How does a small protein grip a surface crowded with charged side chains? Water already solvates such groups well, so a binder must replace the water it displaces with suitable partners. That is the problem posed by this largely helical site on a DUF3102 domain-containing protein from Bacillales.

Target sequence: MHRIGGGKMHEVMNLSNDINVITAEIKSYQQIAGQSIFEIGRRLRHVKENDLVHGQWTKWCEEEVDMDRTQADKFIMIAKELPNECTYTHLGFRALYEIATISPEERVKPHTIPSTGEEKTVNEMTVREVREVKKALKEKEKQLQQETEKRKRAEQETFAARKSEQLTRKQLEEREEQELQIIERE

Starting minibinder, 65 residues: MTKKEIVKAFDAGFSEMIFDLRRSFSNNNPGADEEEEAAFDEFIQELHDIHEARRAELVAYLASL

In silico complex, binder last:
């Protein structure tokens, strides 16, 4: 007995045994879940930025939304940093947060995944792959900063040496001028 | 600046600082586990408490003028 015809409300949720139907349904719910993250973040951002709870942000979040301020921050960051939500709605909260912490300049570029060698955009990456790319970007920035500091020191040493040579040359020229003046008096 | 603009700037400056701290933590600690993230989040909670207290003092001061 699987069906309830009119009078009773015993519904049995019948799931398809067709893997293609189930896959499509799961993907649809993933899109809804992803979009919901952005809609929550946009609303939290709106309340905070317009002070709609008159400075009682933490109290309102905890008592009315059942969310601590730290979680609210993460939702807001996702909504603020990732304006093209259609690109990201298949991703879970953690992936969205990790992507949102990447600089806007780097988010729009494809990146090579160190462990696999594959080139992916951030919306195609797993959380682990995003973290790998972040680690690689941090190391690249560190190396660039070190090279910039080395070049700056070399330039400073060159300027100091050039200035010292100019001063020495000027002193020699002044001595030669003084010696000529002494000879000419005679 | 008006009183409302002063409070809005105070809130905006704090929000930008929090964003920068989260970006810095995430980028410098890409493999952080749940305990490390919880410790960072606790630090952020303390900053929010300080901000709310200083905000209340600022609002009260502005109202006294």
């Amino acid at each position: 007995m699987h069906r309830i015809g009119g009078g009773k409300m015993h519904e049995v949720m019948n799931l398809s045994n067709d893997i293609n139907v189930i896959t499509a349904e799961i993907k649809s719910y993933q899109q809804i879940a992803g979009q919901s993250i952005f809609e929550i973040g946009r609303r939290l951002r709106h309340v905070k930025e317009n002070d709609l709870v008159h400075g009682q942000w933490t109290k309102w979040c905890e008592e009315e939304v059942d969310m601590d301020r730290t979680q609210a921050d993460k939702f807001i960051m996702i909504a603020k940093e990732l304006p093209n939500e259609c690109t990201y709605t298949h991703l879970g909260f953690r992936a969205l947060y990790e992507i949102a912490t990447i600089s806007p300049e780097e988010r729009v570029k494809p990146h090579t995944i160190p462990s696999t060698g594959e080139e992916k955009t951030v919306n195609e990456m797993t959380v682990r792959e995003v973290r790998e790319v972040k680690k690689a970007l941090k190391e690249k920035e560190k190396q660039l900063q070190q090279e910039t500091e080395k070049r700056k020191r070399a330039e400073q040493e060159t300027f100091a040496a050039r200035k010292s040579e100019q001063l020495t040359r000027k002193q020699l020229e002044e001595r030669e001028e003084q010696e000529l003046q002494i000879i000419e008096r005679e | 600046m008006t009183k409302k603009e002063i409070v809005k700037a105070f809130d905006a400056g704090f929000s930008e600082m929090i964003f920068d701290l989260r970006r810095s933590f995430s980028n410098n600690n890409p493999g952080a586990d749940e305990e490390e993230e919880a410790a960072f989040d606790e630090f952020i909670q303390e900053l929010h408490d300080i901000h709310e207290a200083r905000r209340a003092e600022l609002v009260a001061y502005l109202a006294s003028l």

All structures and binding effects here are computed, not measured. Each variant mutates the incumbent, the best binder so far.

## Variant 1

The starting design has no reliable pose, so its contacts are unknown. What happens with Arg22 to Lys in helix 1, plus Asp41 to Ile and Gln45 to Met in helix 2?

Result: The set is predicted to diminish binding. The pose stays uncertain, leaving no contacts to explain why.

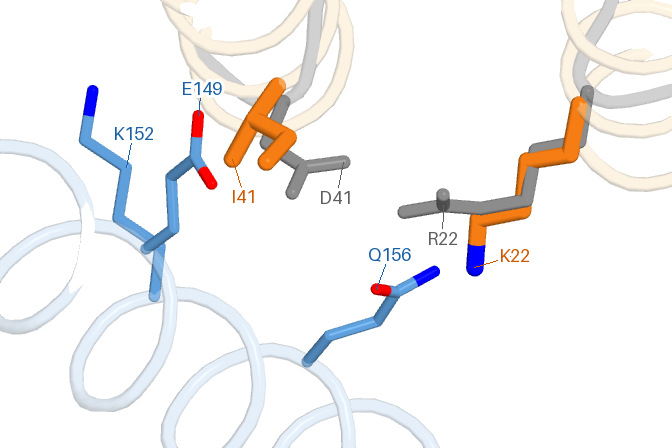
Arg22 to Lys and Asp41 to Ile, with the old binder overlaid on the new pose: old side chains gray, new ones orange, and target Glu149, Lys152 and Gln156 blue. These views use one predicted model apiece and draw its polar contacts as dashes; the text goes by what most predictions agree on, which may be fewer bonds.

## Variant 2

How do Asp41 to His and Gln45 to His, a turn apart on helix 2, fare?

Result: This pair is predicted to diminish binding, and the binder's placement remains unresolved.

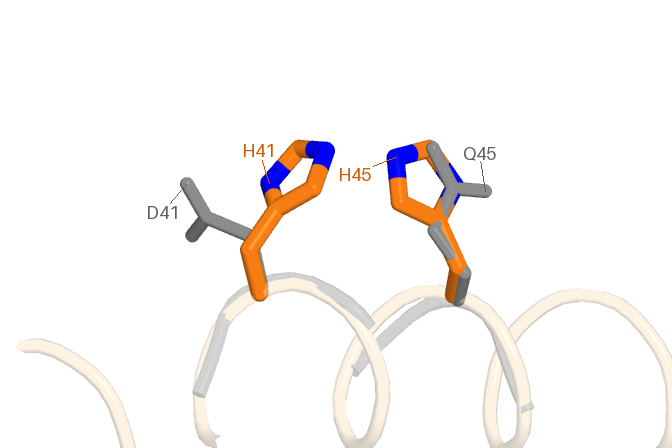
Gln45 to His and Asp41 to His, with the old binder overlaid on the new pose.

## Variant 3

Arg23 to Thr in helix 1 accompanies Glu37 to Gln and Gln45 to Lys in helix 2. What does this rearrangement of charge do?

Result: It is predicted to diminish binding, with no trustworthy interface to interpret.

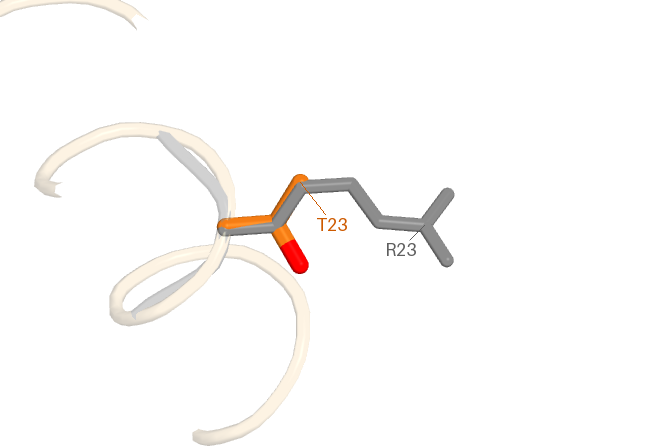
Arg23 to Thr in overlay, with no target residue nearby.

## Variant 4

What follows from Ser15 to Gly, which removes a small polar side chain from helix 1?

Result: Diminished binding is predicted. Glycine may loosen the helix, but there is no dependable pose to consult.

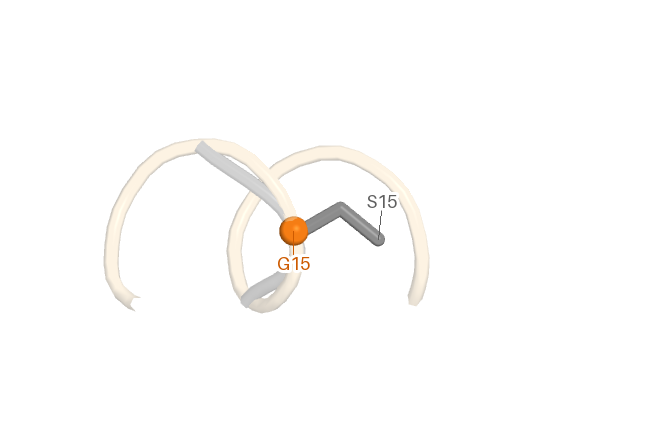
Ser15 to Gly, with the old binder superimposed on the new pose.

## Variant 5

Arg55 to Leu trades a charge on helix 2 for a hydrophobic group. Which way does binding move?

Result: The mutation is predicted to diminish binding, for reasons the unsettled pose cannot reveal.

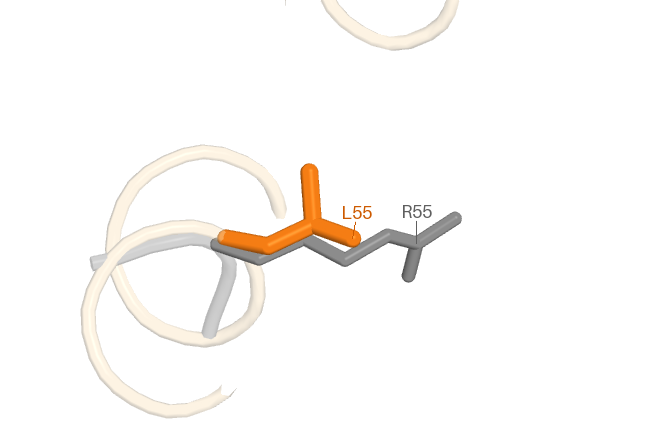
Arg55 to Leu in overlay, with no target residue in range.

## Variant 6

What about Ile18 to Leu and Phe19 to Ile in helix 1, with Asp41 to Glu in helix 2?

Result: These too are predicted to diminish binding, without yielding a credible pose. The starting design remains the incumbent.

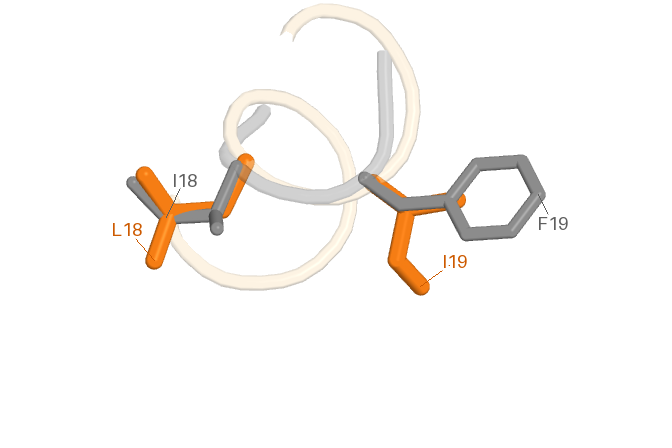
Phe19 to Ile and Ile18 to Leu, with the old binder overlaid on the new pose.

## Variant 7

What comes of Ser15 to Asp in helix 1, Gly31 to Asp in the loop and His48 to Tyr in helix 2?

Result: The trio is predicted to boost binding greatly and is carried forward. A definite pose appears, with Asp15 forming a salt bridge to target Lys48, and Asp31 to target Lys135. Binder Tyr48 hydrogen-bonds to target Lys48 and Asp73 and lies against target Arg69 and Asp73. Complementary charges and a hydroxyl-bearing ring plausibly fix the binder in place, though no single mutation can be credited.

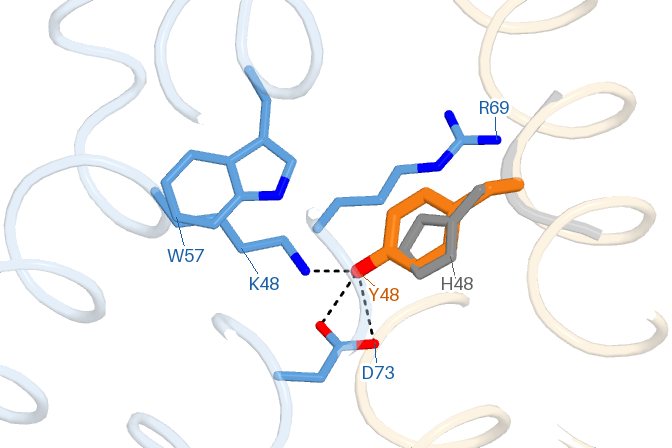
His48 to Tyr, overlaid in the new pose, with target Lys48, Trp57, Arg69 and Asp73.

## Variant 8

Asp49, on helix 2, makes a salt bridge with target Arg69. What does Asp49 to Ser do?

Result: Serine is predicted to diminish binding, so aspartate stays. Ser49 makes no lasting target contact, suggesting that the charge pair matters.

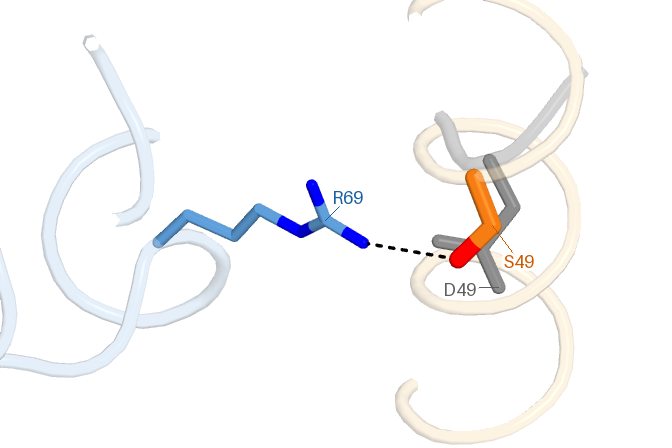
Asp49 to Ser beside target Arg69.

## Variant 9

Gln45 hydrogen-bonds to target Asp68 and Arg69 and rests against target Arg69 and Thr70. How does Gln45 to Asn, which shortens it by one carbon, fare?

Result: The shorter amide is predicted to boost binding and joins the incumbent. Asn45 keeps the hydrogen bonding to target Arg69, including a backbone bond, but gives up the other contacts. The contacts do not explain the gain.

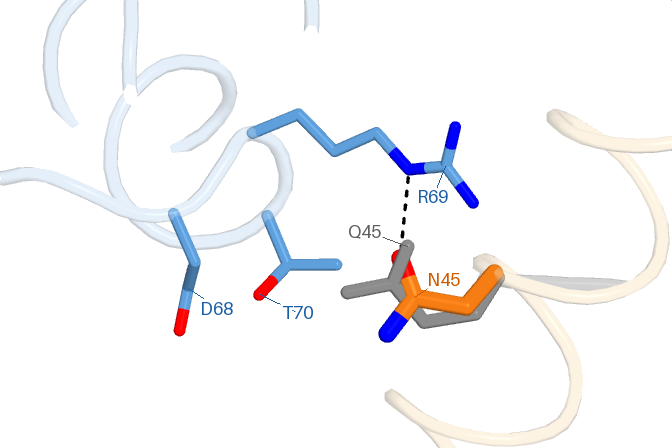
Gln45 to Asn with target Asp68, Arg69 and Thr70.

## Variant 10

In helix 1, Ser24 has no persistent target partner and Asn28 only grazes target Lys138. What is the effect of Ser24 to Ala with Asn28 to Asp?

Result: A boost in binding is predicted, and both are kept. Their contacts are essentially unchanged. Alanine may stabilize the helix, or aspartate may attract the nearby lysine, but the effects cannot be separated.

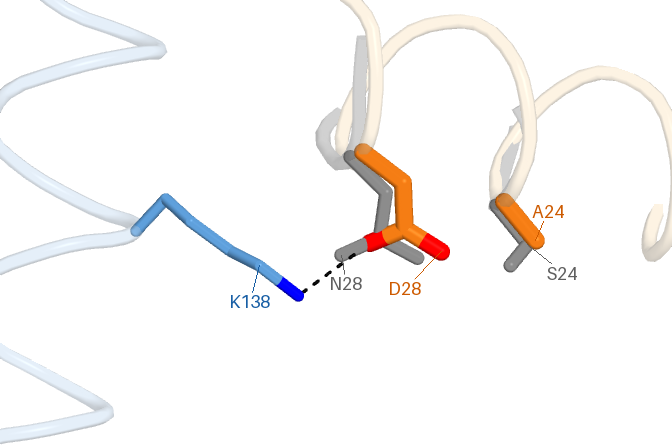
Asn28 to Asp and Ser24 to Ala, with target Lys138.

## Variant 11

Asp28 brushes target Lys138. Glu37 forms salt bridges with target Arg94 and Arg131, near target Glu98, and Arg55 pairs with target Asp51. What follows from Asp28 to Gln, Glu37 to Arg and Arg55 to Lys?

Result: The combination is predicted to diminish binding sharply and is discarded. The pose becomes unreliable. Charge reversal at position 37, facing the target's arginines, is a likely cause, though the other mutations may contribute.

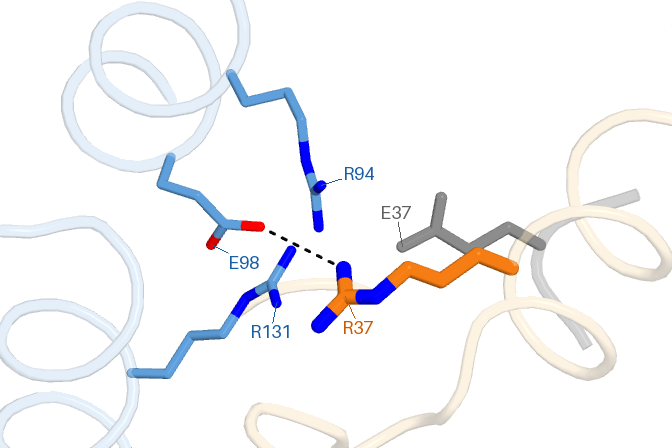
Glu37 to Arg with target Arg94, Glu98 and Arg131.

## Variant 12

Ile18 just reaches target Asp73, Asn45 bonds to target Arg69, and Ile50, on helix 2, has no regular target contact. How do Ile18 to Asn, Asn45 to Lys and Ile50 to Glu compare?

Result: Together they are predicted to boost binding, giving a new incumbent. Asn18 hydrogen-bonds to target Asp73. Lys45 keeps the backbone bond, lies along target Asp68, Arg69 and Thr70, and forms a salt bridge with that aspartate. Glu50 remains unengaged.

Elsewhere, binder Arg22 gains packing and a hydrogen bond with target Tyr97, Tyr48 takes over from Asp15 in packing against target Lys48, and binder Glu52 loses its bridge to target Arg69. Better polar matching may explain the net gain.

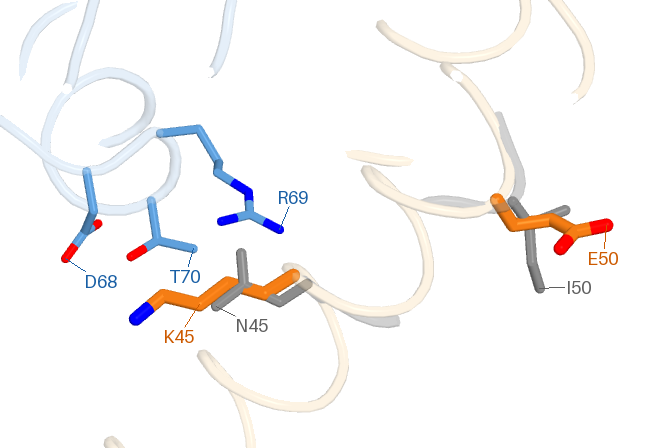
Asn45 to Lys and Ile50 to Glu, with target Asp68, Arg69 and Thr70.

## Variant 13

Glu34, on helix 2, makes no sustained target contact, while Lys45 spans target Asp68 to Thr70. What happens with Glu34 to Asp and Lys45 to Gly?

Result: The pair is predicted to leave binding about unchanged, and the incumbent stands. Gly45 retains only the backbone hydrogen bond to target Arg69, suggesting that the lysine's salt bridge and packing add little.

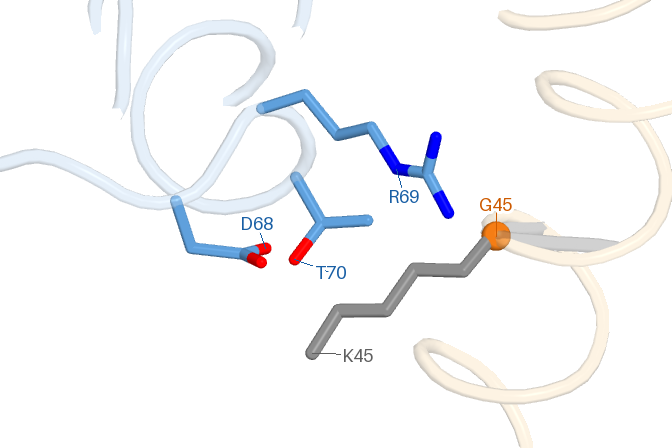
Lys45 to Gly with target Asp68, Arg69 and Thr70.

## Variant 14

Arg22 lies against target Met77, Tyr97 and the like-charged Lys74, hydrogen-bonding to the tyrosine. Asp49 pairs with target Arg69. What do Arg22 to Met and Asp49 to Glu do?

Result: They are predicted to diminish binding, and neither is kept. Met22 keeps the packing and reaches target Asp73 but lacks the hydrogen bond, while Glu49 loses its partner. Binder Ser26 gains a hydrogen bond to target Glu98, but binder Asp41 loses its bridge to target Lys74, and Ile44 its packing against target Thr70. The lost contacts probably outweigh any relief from repulsion.

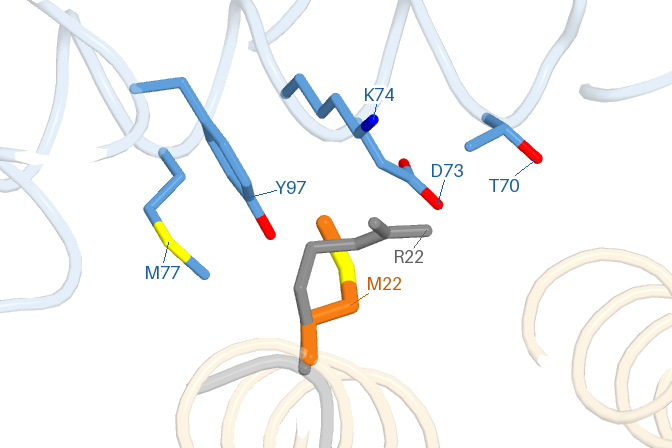
Arg22 to Met with target Thr70, Asp73, Lys74, Met77 and Tyr97.

## Variant 15

In the loop, Pro30 rests on target Lys134 and Lys135. Tyr48 nestles among target Lys48, Trp57, Arg69 and Asp73, and Asp49 pairs with that arginine. How do Pro30 to Gln, Tyr48 to Phe and Asp49 to Glu fare?

Result: Greatly diminished binding is predicted, so the incumbent holds. Phe48 loses the tyrosine's hydrogen bonds and touches only target Arg69. Glu49 again disengages, and binder Lys45 loses its backbone bond. Gln30 keeps its packing and bonds to the backbone of target Lys134, while Asp28 gains a bridge to target Lys138. The missing hydroxyl and the broken charge pair at position 49 are plausible causes, though neither is isolated here.

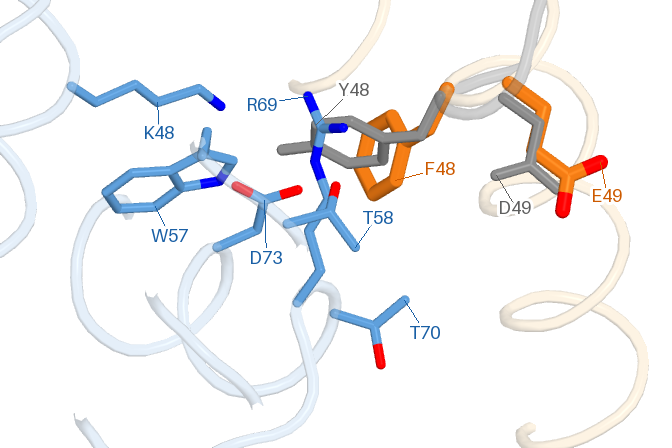
Tyr48 to Phe and Asp49 to Glu, with target Lys48, Trp57, Thr58, Arg69, Thr70 and Asp73.

## Variant 16

Phe19 sits against target Asp73, Ile76 and Met77, Asp28 has a backbone hydrogen bond with target Lys138, and Lys45 contacts target Asp68 to Thr70. What comes of Phe19 to Ala, Asp28 to Asn and Lys45 to Gly?

Result: The set is predicted to diminish binding severely and is dropped. No convincing pose survives. Since Asn28 and Gly45 each appear in earlier, well-placed designs, suspicion falls on losing the Phe19 ring, although that mutation is never tested alone.

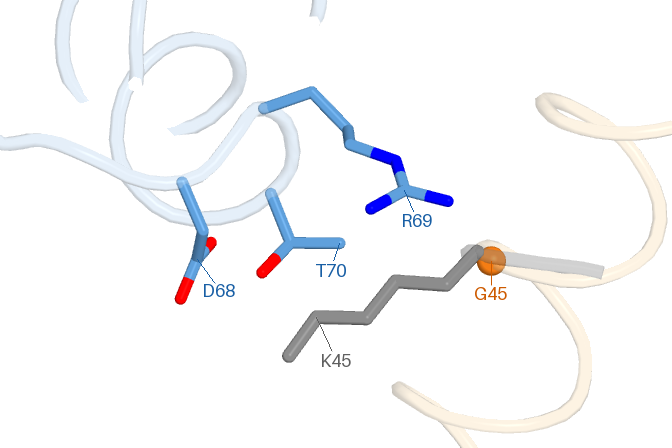
Lys45 to Gly, overlaid on the incumbent's pose, with target Asp68, Arg69 and Thr70.

## What the predictions favor

The best design is variant 12, with a confidently modelled interface and predicted binding far above the start. It carries Ser15 to Asp, Ile18 to Asn, Ser24 to Ala, Asn28 to Asp, Gly31 to Asp, Gln45 to Lys, His48 to Tyr and Ile50 to Glu.

Final sequence: MTKKEIVKAFDAGFDEMNFDLRRAFSNDNPDADEEEEAAFDEFIKELYDEHEARRAELVAYLASL

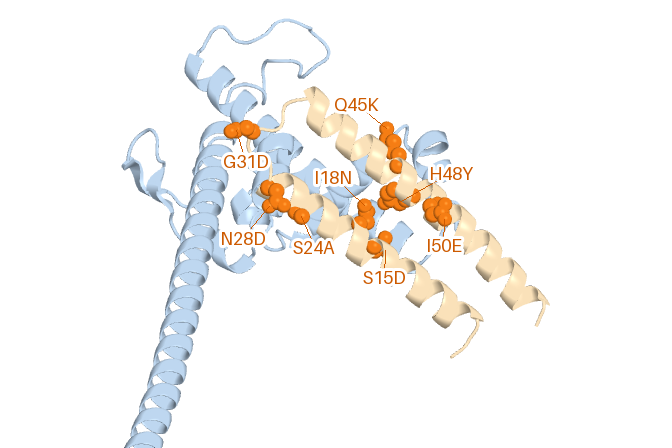
The final complex, with the target pale blue, the binder pale orange and side chains that differ from the start as orange spheres.

The predictions favor binder acids facing the target's positive charges: Asp15 at Lys48, Asp31 at Lys135, Glu37 at Arg94 and Arg131, and Asp49 at Arg69. Only the last is tested alone. Conversely, binder Arg23 and Arg55 meet target Glu81 and Asp51.

Around target Asp73, they favor hydrogen-bond donors, binder Tyr48 and Asn18, with the ring of Phe19 covering target Ile76 and Met77 and the long Arg22 reaching target Tyr97. Binder position 45 appears tolerant of quite different side chains.

On evidence mostly from combined mutations, the changes to avoid in the binder are a positive charge at 37, serine or the longer glutamate at 49, methionine at 22, and loss of the hydroxyl at 48 or the ring at 19.